An exposed β-strand poses a particular chemical problem: a binder must match its backbone hydrogen bonds while fitting the mixed polar and nonpolar side chains around it. The target here, a bacterial DUF2889 domain-containing protein, offers such a strand beside a helix. All structures and outcomes below are computed predictions, and none is a laboratory measurement.

Target sequence: MVTFQRTQVVGAEFLDEHTIRFNGIQEDHIYGMEISMKVRIDDGTILQIQGHMKRYTNFVCPQAISVLPKAVGLSLREAEWDKQVMREIGRKGCEHLAEIIIECGRCLDSAILSRDLARALKENPDLRQEEFLNSRKR

Starting minibinder, 64 residues: SPKWHVLMVSITVYVESTDLSEAEKRAMAERAVRRKLEMLEERGVDLGKVPIITRLYLEKLPKN

Predicted complex (target, then binder):
Amino acid sequence: MVTFQRTQVVGAEFLDEHTIRFNGIQEDHIYGMEISMKVRIDDGTILQIQGHMKRYTNFVCPQAISVLPKAVGLSLREAEWDKQVMREIGRKGCEHLAEIIIECGRCLDSAILSRDLARALKENPDLRQEEFLNSRKR
Amino acid sequence: SPKWHVLMVSITVYVESTDLSEAEKRAMAERAVRRKLEMLEERGVDLGKVPIITRLYLEKLPKN
């Protein structure tokens, strides 16, 4: 039986060849919050991050949003980056904000793969996805 | 106009029992995804034919 549900939605938007924006939304029965973060694709560095809480029913300090700047400079490609986010944002501020940052970061490779596949299909419309994925393993 | 290039929907469901069929899991994920797509469209996000990645997590509630 379902008694509690938490949903995270992450959309990725390429701003240019070197920069991606993640838009993250986390909602459950208690909280609704959003972030937008820009990431340098090459090294995974968080360049900019903004967020706000749209809905809350318990004590939730508005100052929790003020910890988000601490994420600037963190690299999504560094080992254990998710633990670093939880330490710097979650434990020093808000675990819910850290969770959605982490979900956004987990989309980086998938977003790049999707872009590269779309480009490959534009150059070769008959390309099969299996062929594309195999060519990348080299 | 800006478009999203990939959409991920992660769903964590806290249940008293994780004994759910694959059909039940799929139906839960499909409903949650549809609801979120409707929400994004209402907010004016142009989704087009964006790839959608779905993750479903089942967590067991502790007994109280």

Target residues are always marked as such, and all others belong to the binder. Each variant is made from the current lead, the best design so far, and compared with it.

## Variant 1

Problem: T18, in a loop, has no steady contact with the target. What follows from swapping T to S at position 18?

Solution: Predicted binding is weaker, and the starting design stays. The variant cannot be placed on the target with confidence, so contacts offer no explanation.

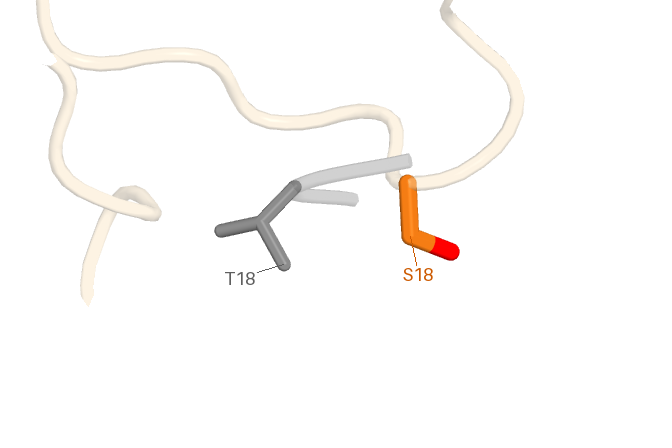
T to S at position 18, overlaid on the earlier pose, with the old side chain gray and the new orange; target residues, blue in close-ups, are too distant to appear. Throughout, dashed lines are the polar contacts of just the one model drawn; the text goes by what most predictions agree on, which may be fewer bonds.

## Variant 2

Problem: The swaps are V to A at position 15, R to I at 43 and R to T at 55. V15 rests against target M1 and V2, while R43 and R55 form salt bridges with target E34 and E103, respectively. How does the variant fare?

Solution: The set is expected to hurt and is dropped. A15 only grazes the target and both salt bridges vanish, although M28 reaches target V2. Any of these losses could be responsible.

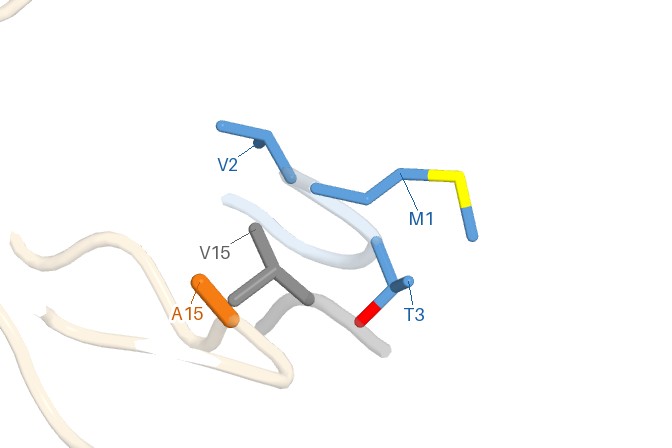
V to A at position 15, with target M1, V2 and T3.

## Variant 3

Problem: Consider M to F at position 8, K to A at 36 and R to H at 43. Strand residue M8 touches target V10, E103 and C107. On the binder's helix, K36 meets target T7, V9 and E27, while R43 pairs with target E34 near the like charge of target K54. What happens?

Solution: Predicted binding is stronger, making this the current lead. F8 keeps the backbone bond to target V10 and lies against target C107, S110 and A111, small residues that plausibly leave room for a ring. A36 makes little contact, and H43 touches target I25 and hydrogen-bonds to target E27 and K54. No swap can be credited alone.

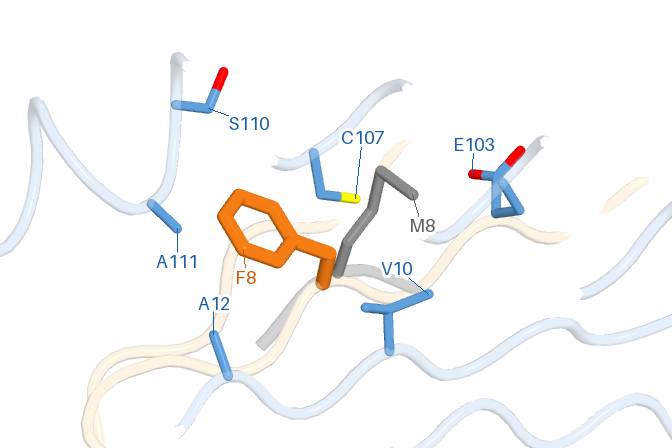
M to F at position 8, with target V10, A12, E103, C107, S110 and A111.

## Variant 4

Problem: Loop residue L47 has no lasting target partner. Does L to V at position 47 matter?

Solution: Predicted binding is about the same, so L47 stays. V47 also lacks a partner, which probably explains the indifference.

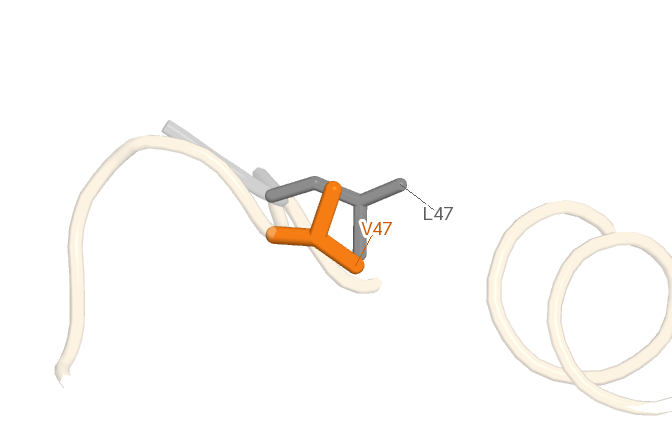
L to V at position 47, with no target residue near enough to draw.

## Variant 5

Problem: H43 contacts target I25, E27 and K54. What does H to R at position 43 do?

Solution: The prediction hardly moves, and H43 remains. R43 forms salt bridges with target E27 and E34 but sits near target K54, so attraction and repulsion may offset each other. This suggests that the earlier gain owed more to position 8 or 36.

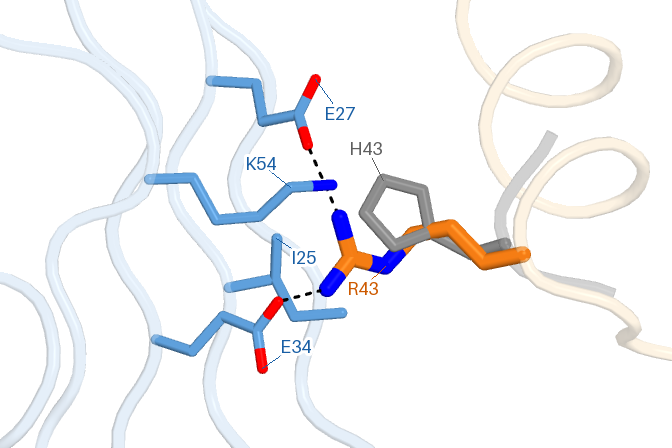
H to R at position 43, with target I25, E27, E34 and K54.

## Variant 6

Problem: Loop residues T18 and D19 lack steady contacts, and helix residue M28 brushes target T3. What comes of T to S at position 18, D to E at 19 and M to R at 28?

Solution: Weaker predicted binding rules the set out. R28 settles against target T3, but A32 and R35 lose target Q5, and binder V9 loses target V9. The helix may sit differently, though the responsible swap is unclear.

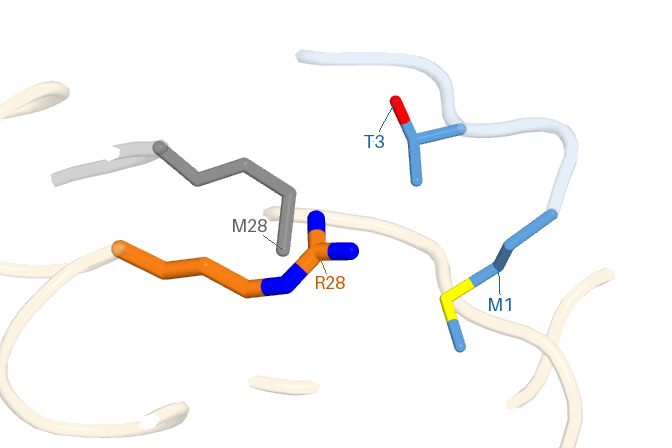
M to R at position 28, with target M1 and T3.

## Variant 7

Problem: Helix residue R35 leans on target Q5. How does R to T at position 35 compare?

Solution: Expected binding is essentially unchanged, and R35 stays. T35 also reaches target Q5, so this contact seems not to need a long, charged side chain.

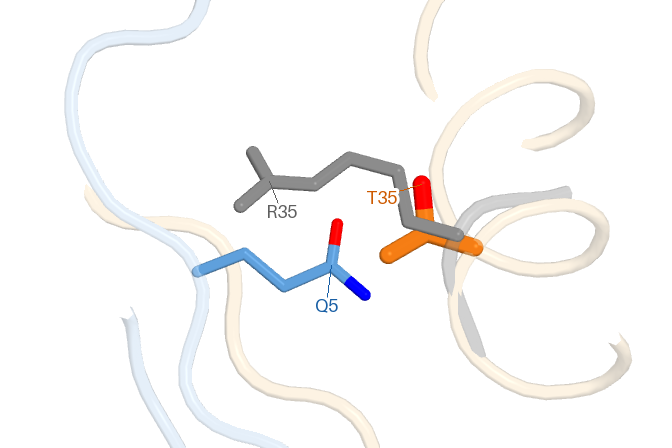
R to T at position 35, with target Q5.

## Variant 8

Problem: L40, on the helix, sits against target V9. What is the effect of L to Y at position 40?

Solution: The swap is expected to hurt and is discarded. Y40 adds contact with target G11 and I25 and hydrogen-bonds to the backbone of target G11 and N23, yet A32 and R35 lose target Q5. Accommodating the ring may displace the helix.

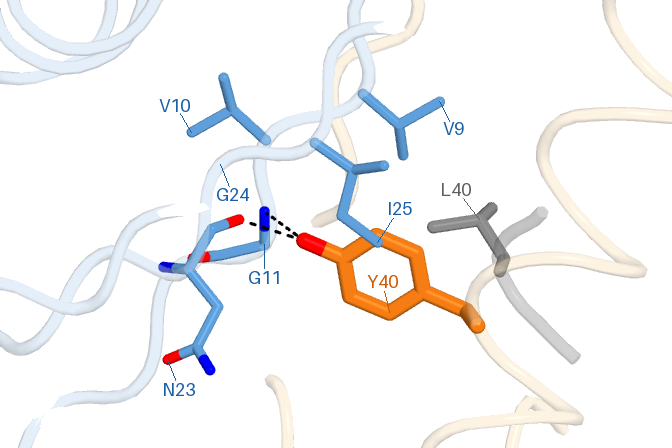
L to Y at position 40, with the old binder overlaid on the new pose near target V9, G11, N23 and I25.

## Variant 9

Problem: Strand residue I11 touches target Q5. What happens with I to N at position 11?

Solution: Binding is predicted to weaken, so I11 stays. N11 hydrogen-bonds to target Q5 and T7, while A32 and R35 release target Q5. The new bonds may not repay the cost of stripping water from an amide and losing isoleucine's fit.

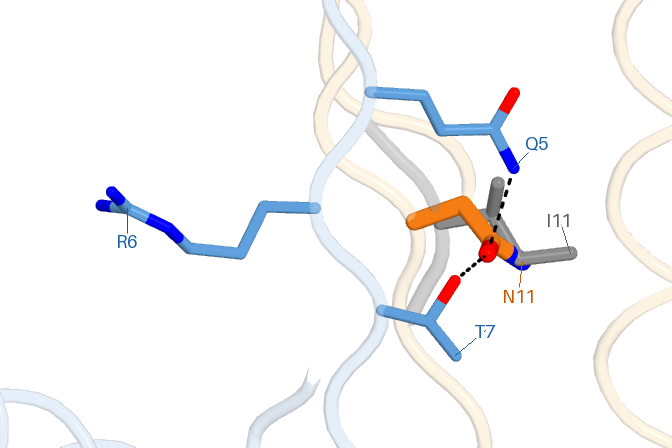
I to N at position 11, with target Q5, R6 and T7.

## Variant 10

Problem: I11, E16 and L40 touch target Q5, V2 and V9, respectively. What results from I to F at position 11, E to D at 16 and L to V at 40?

Solution: Together they are expected to hurt, and none is kept. D16 makes a backbone bond with target M1, but F11 and V40 only skim the target. Poorer packing at either position is a plausible cause.

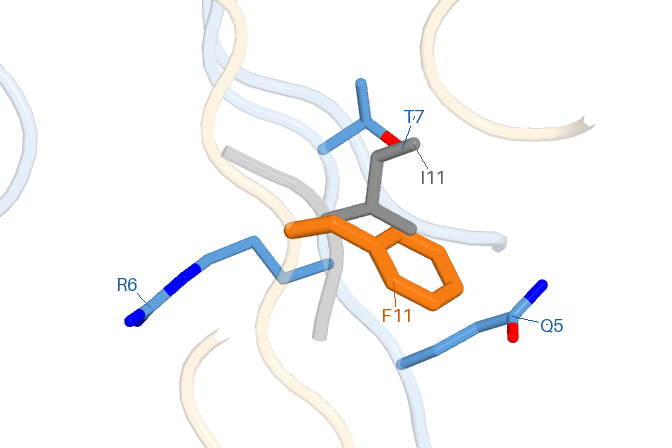
I to F at position 11, with target Q5, R6 and T7.

## Variant 11

Problem: L7, at the start of the binder's first strand, lightly brushes target V9, V10 and G11. What does L to D at position 7 bring?

Solution: Predicted binding is far stronger, and this becomes the current lead. D7 hydrogen-bonds to the backbone of target A12 and F14 and rests against the latter. The strand pairing slides by two residues, so F8 now pairs with target A12 and S10 with target V10, while W4 gains target V9 and I25. Removing leucine may favor this new register as much as adding aspartate does.

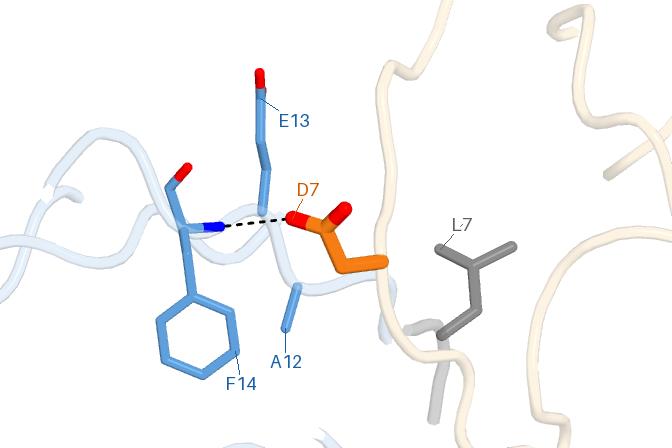
L to D at position 7, with the old binder overlaid on the new pose near target A12, E13 and F14.

## Variant 12

Problem: T18 now bonds to the backbone of target V2 through both its backbone and its side chain. What does T to S at position 18 do here?

Solution: Little changes in predicted binding, and T18 stays. S18 keeps the backbone pairing, which may be sufficient in this pose.

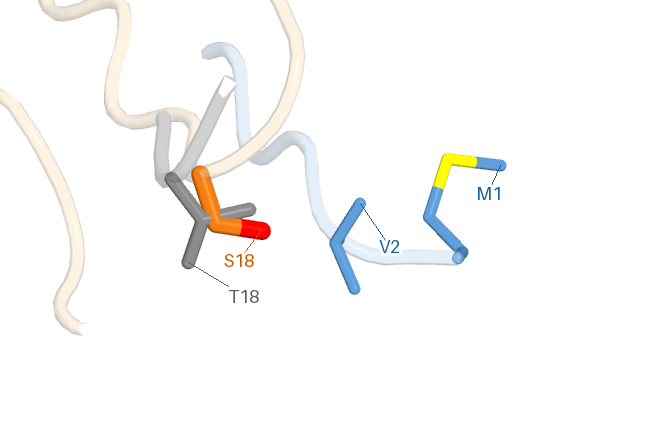
T to S at position 18, with target M1 and V2.

## Variant 13

Problem: D7 bonds to target A12 and F14, S10 pairs with target V10, and helix residue M39 touches target I25. What follows from D to Y at position 7, S to L at 10 and M to F at 39?

Solution: Predicted binding is far weaker, and the set is rejected. Y7 lies against target G11, F39 meets target I25 and E27, and L10 pairs with target Q8. The strand has slipped back to its earlier register, which likely explains the loss, although no swap is isolated.

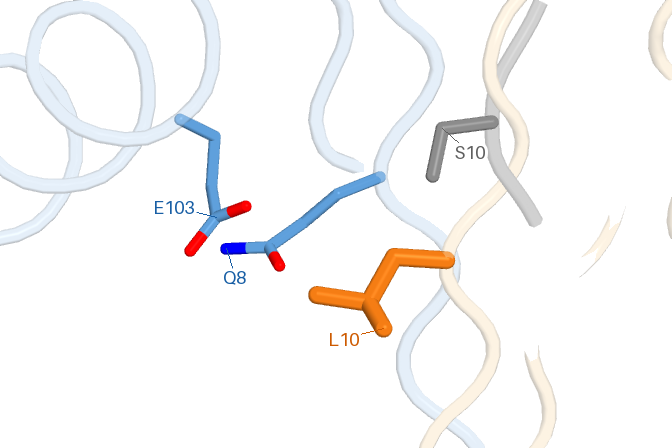
S to L at position 10, with the old binder overlaid on the new pose near target Q8 and E103.

## Variant 14

Problem: Loop residue W4 covers target V9, G11, N23 and I25. F8 nestles among target A12, C107, S110, A111 and S114, and E16 pairs with target F4. How do W to F at position 4, F to D at 8 and E to D at 16 fare?

Solution: These swaps are expected to hurt, so the current lead stands. D8 and D16 keep their backbone bonds, but D8 loses the ring's packing and binder F4 retains only target N23. Reduced nonpolar burial at either site is the likely cost.

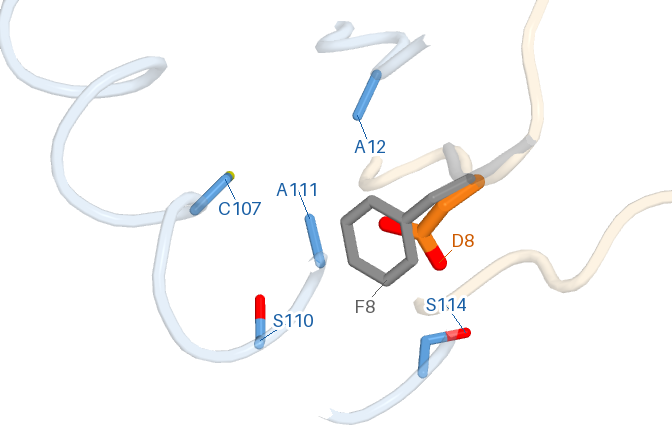
F to D at position 8, with target A12, C107, S110, A111 and S114.

## Variant 15

Problem: D7 engages target A12 and F14, strand residue S17 hydrogen-bonds to target V2 and T3, and H43 now only grazes target I25 and E34. What about D to G at position 7, S to Y at 17 and H to A at 43?

Solution: Predicted binding holds roughly level, and the swaps are not adopted. G7 still pairs with target A12, Y17 pairs with target T3 and touches target F4, and A43 has no steady partner. Aspartate seems dispensable at position 7, though Y17 could be compensating.

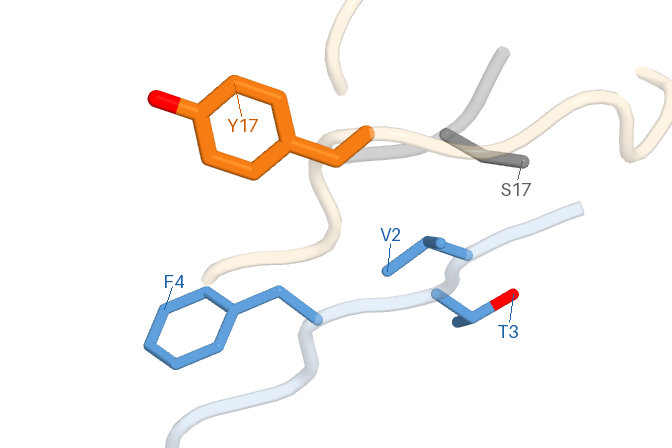
S to Y at position 17, with target V2, T3 and F4.

## Variant 16

Problem: M28 now lies against target T3 and Q5. What comes of M to L at position 28?

Solution: The swap is predicted to be about neutral, and M28 stays. L28 scarcely reaches target T3, suggesting that methionine's contacts contribute little.

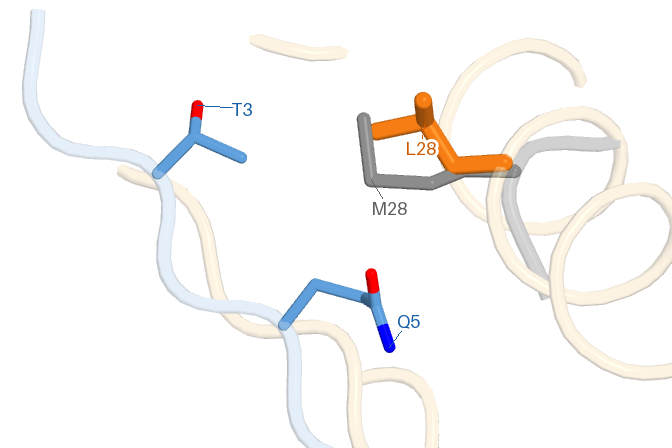
M to L at position 28, with target T3 and Q5.

## Variant 17

Problem: R35 now hydrogen-bonds to target Q5. How does R to Y at position 35 turn out?

Solution: Computed binding is much the same, so R35 remains. Y35 makes no lasting contact, which suggests that the bond is worth little, perhaps because water competes for it.

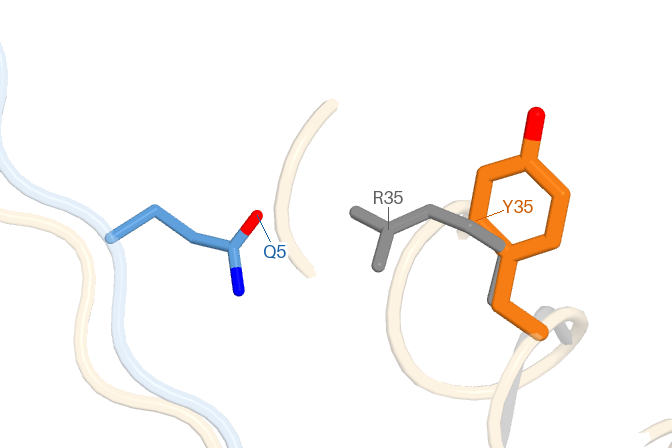
R to Y at position 35, with target Q5.

## What this target wants

The best design overall is variant 11, with far stronger predicted binding than the start. It carries L to D at position 7, M to F at 8, K to A at 36 and R to H at 43.

Final sequence: SPKWHVDFVSITVYVESTDLSEAEKRAMAERAVRRALEMLEEHGVDLGKVPIITRLYLEKLPKN

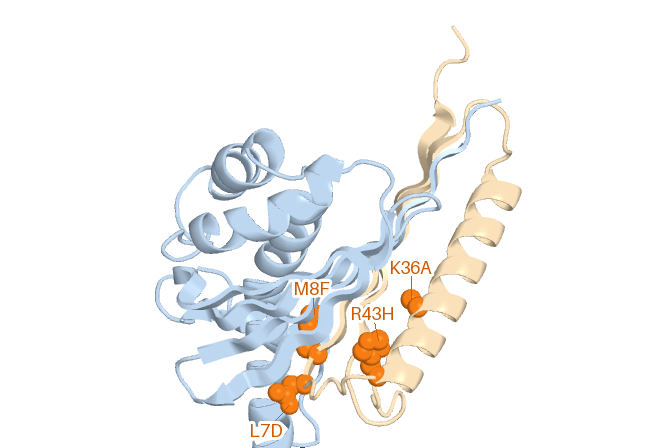
The final complex, with the target pale blue, the binder pale orange and side chains that differ from the start as orange spheres.

The predictions favor a long strand pairing in which binder positions 8, 10, 12, 14, 16 and 18 meet the backbone of target A12, V10, Q8, R6, F4 and V2. This register appears with aspartate or glycine at position 7, whereas designs with bulky leucine or tyrosine there adopt the less favorable one.

Around the strand, they favor F8 against the target's helix and the broad W4 ring over target V9, G11, N23 and I25, although neither position was changed alone. Medium-sized aliphatic side chains suit positions 11 and 40, while positions 28, 35 and 43 tolerate some variety.

They discourage asparagine at position 11, tyrosine at 40, and giving up the packing of W4 and F8 together. Extra hydrogen bonds are not expected to help when they come at the expense of the surrounding fit.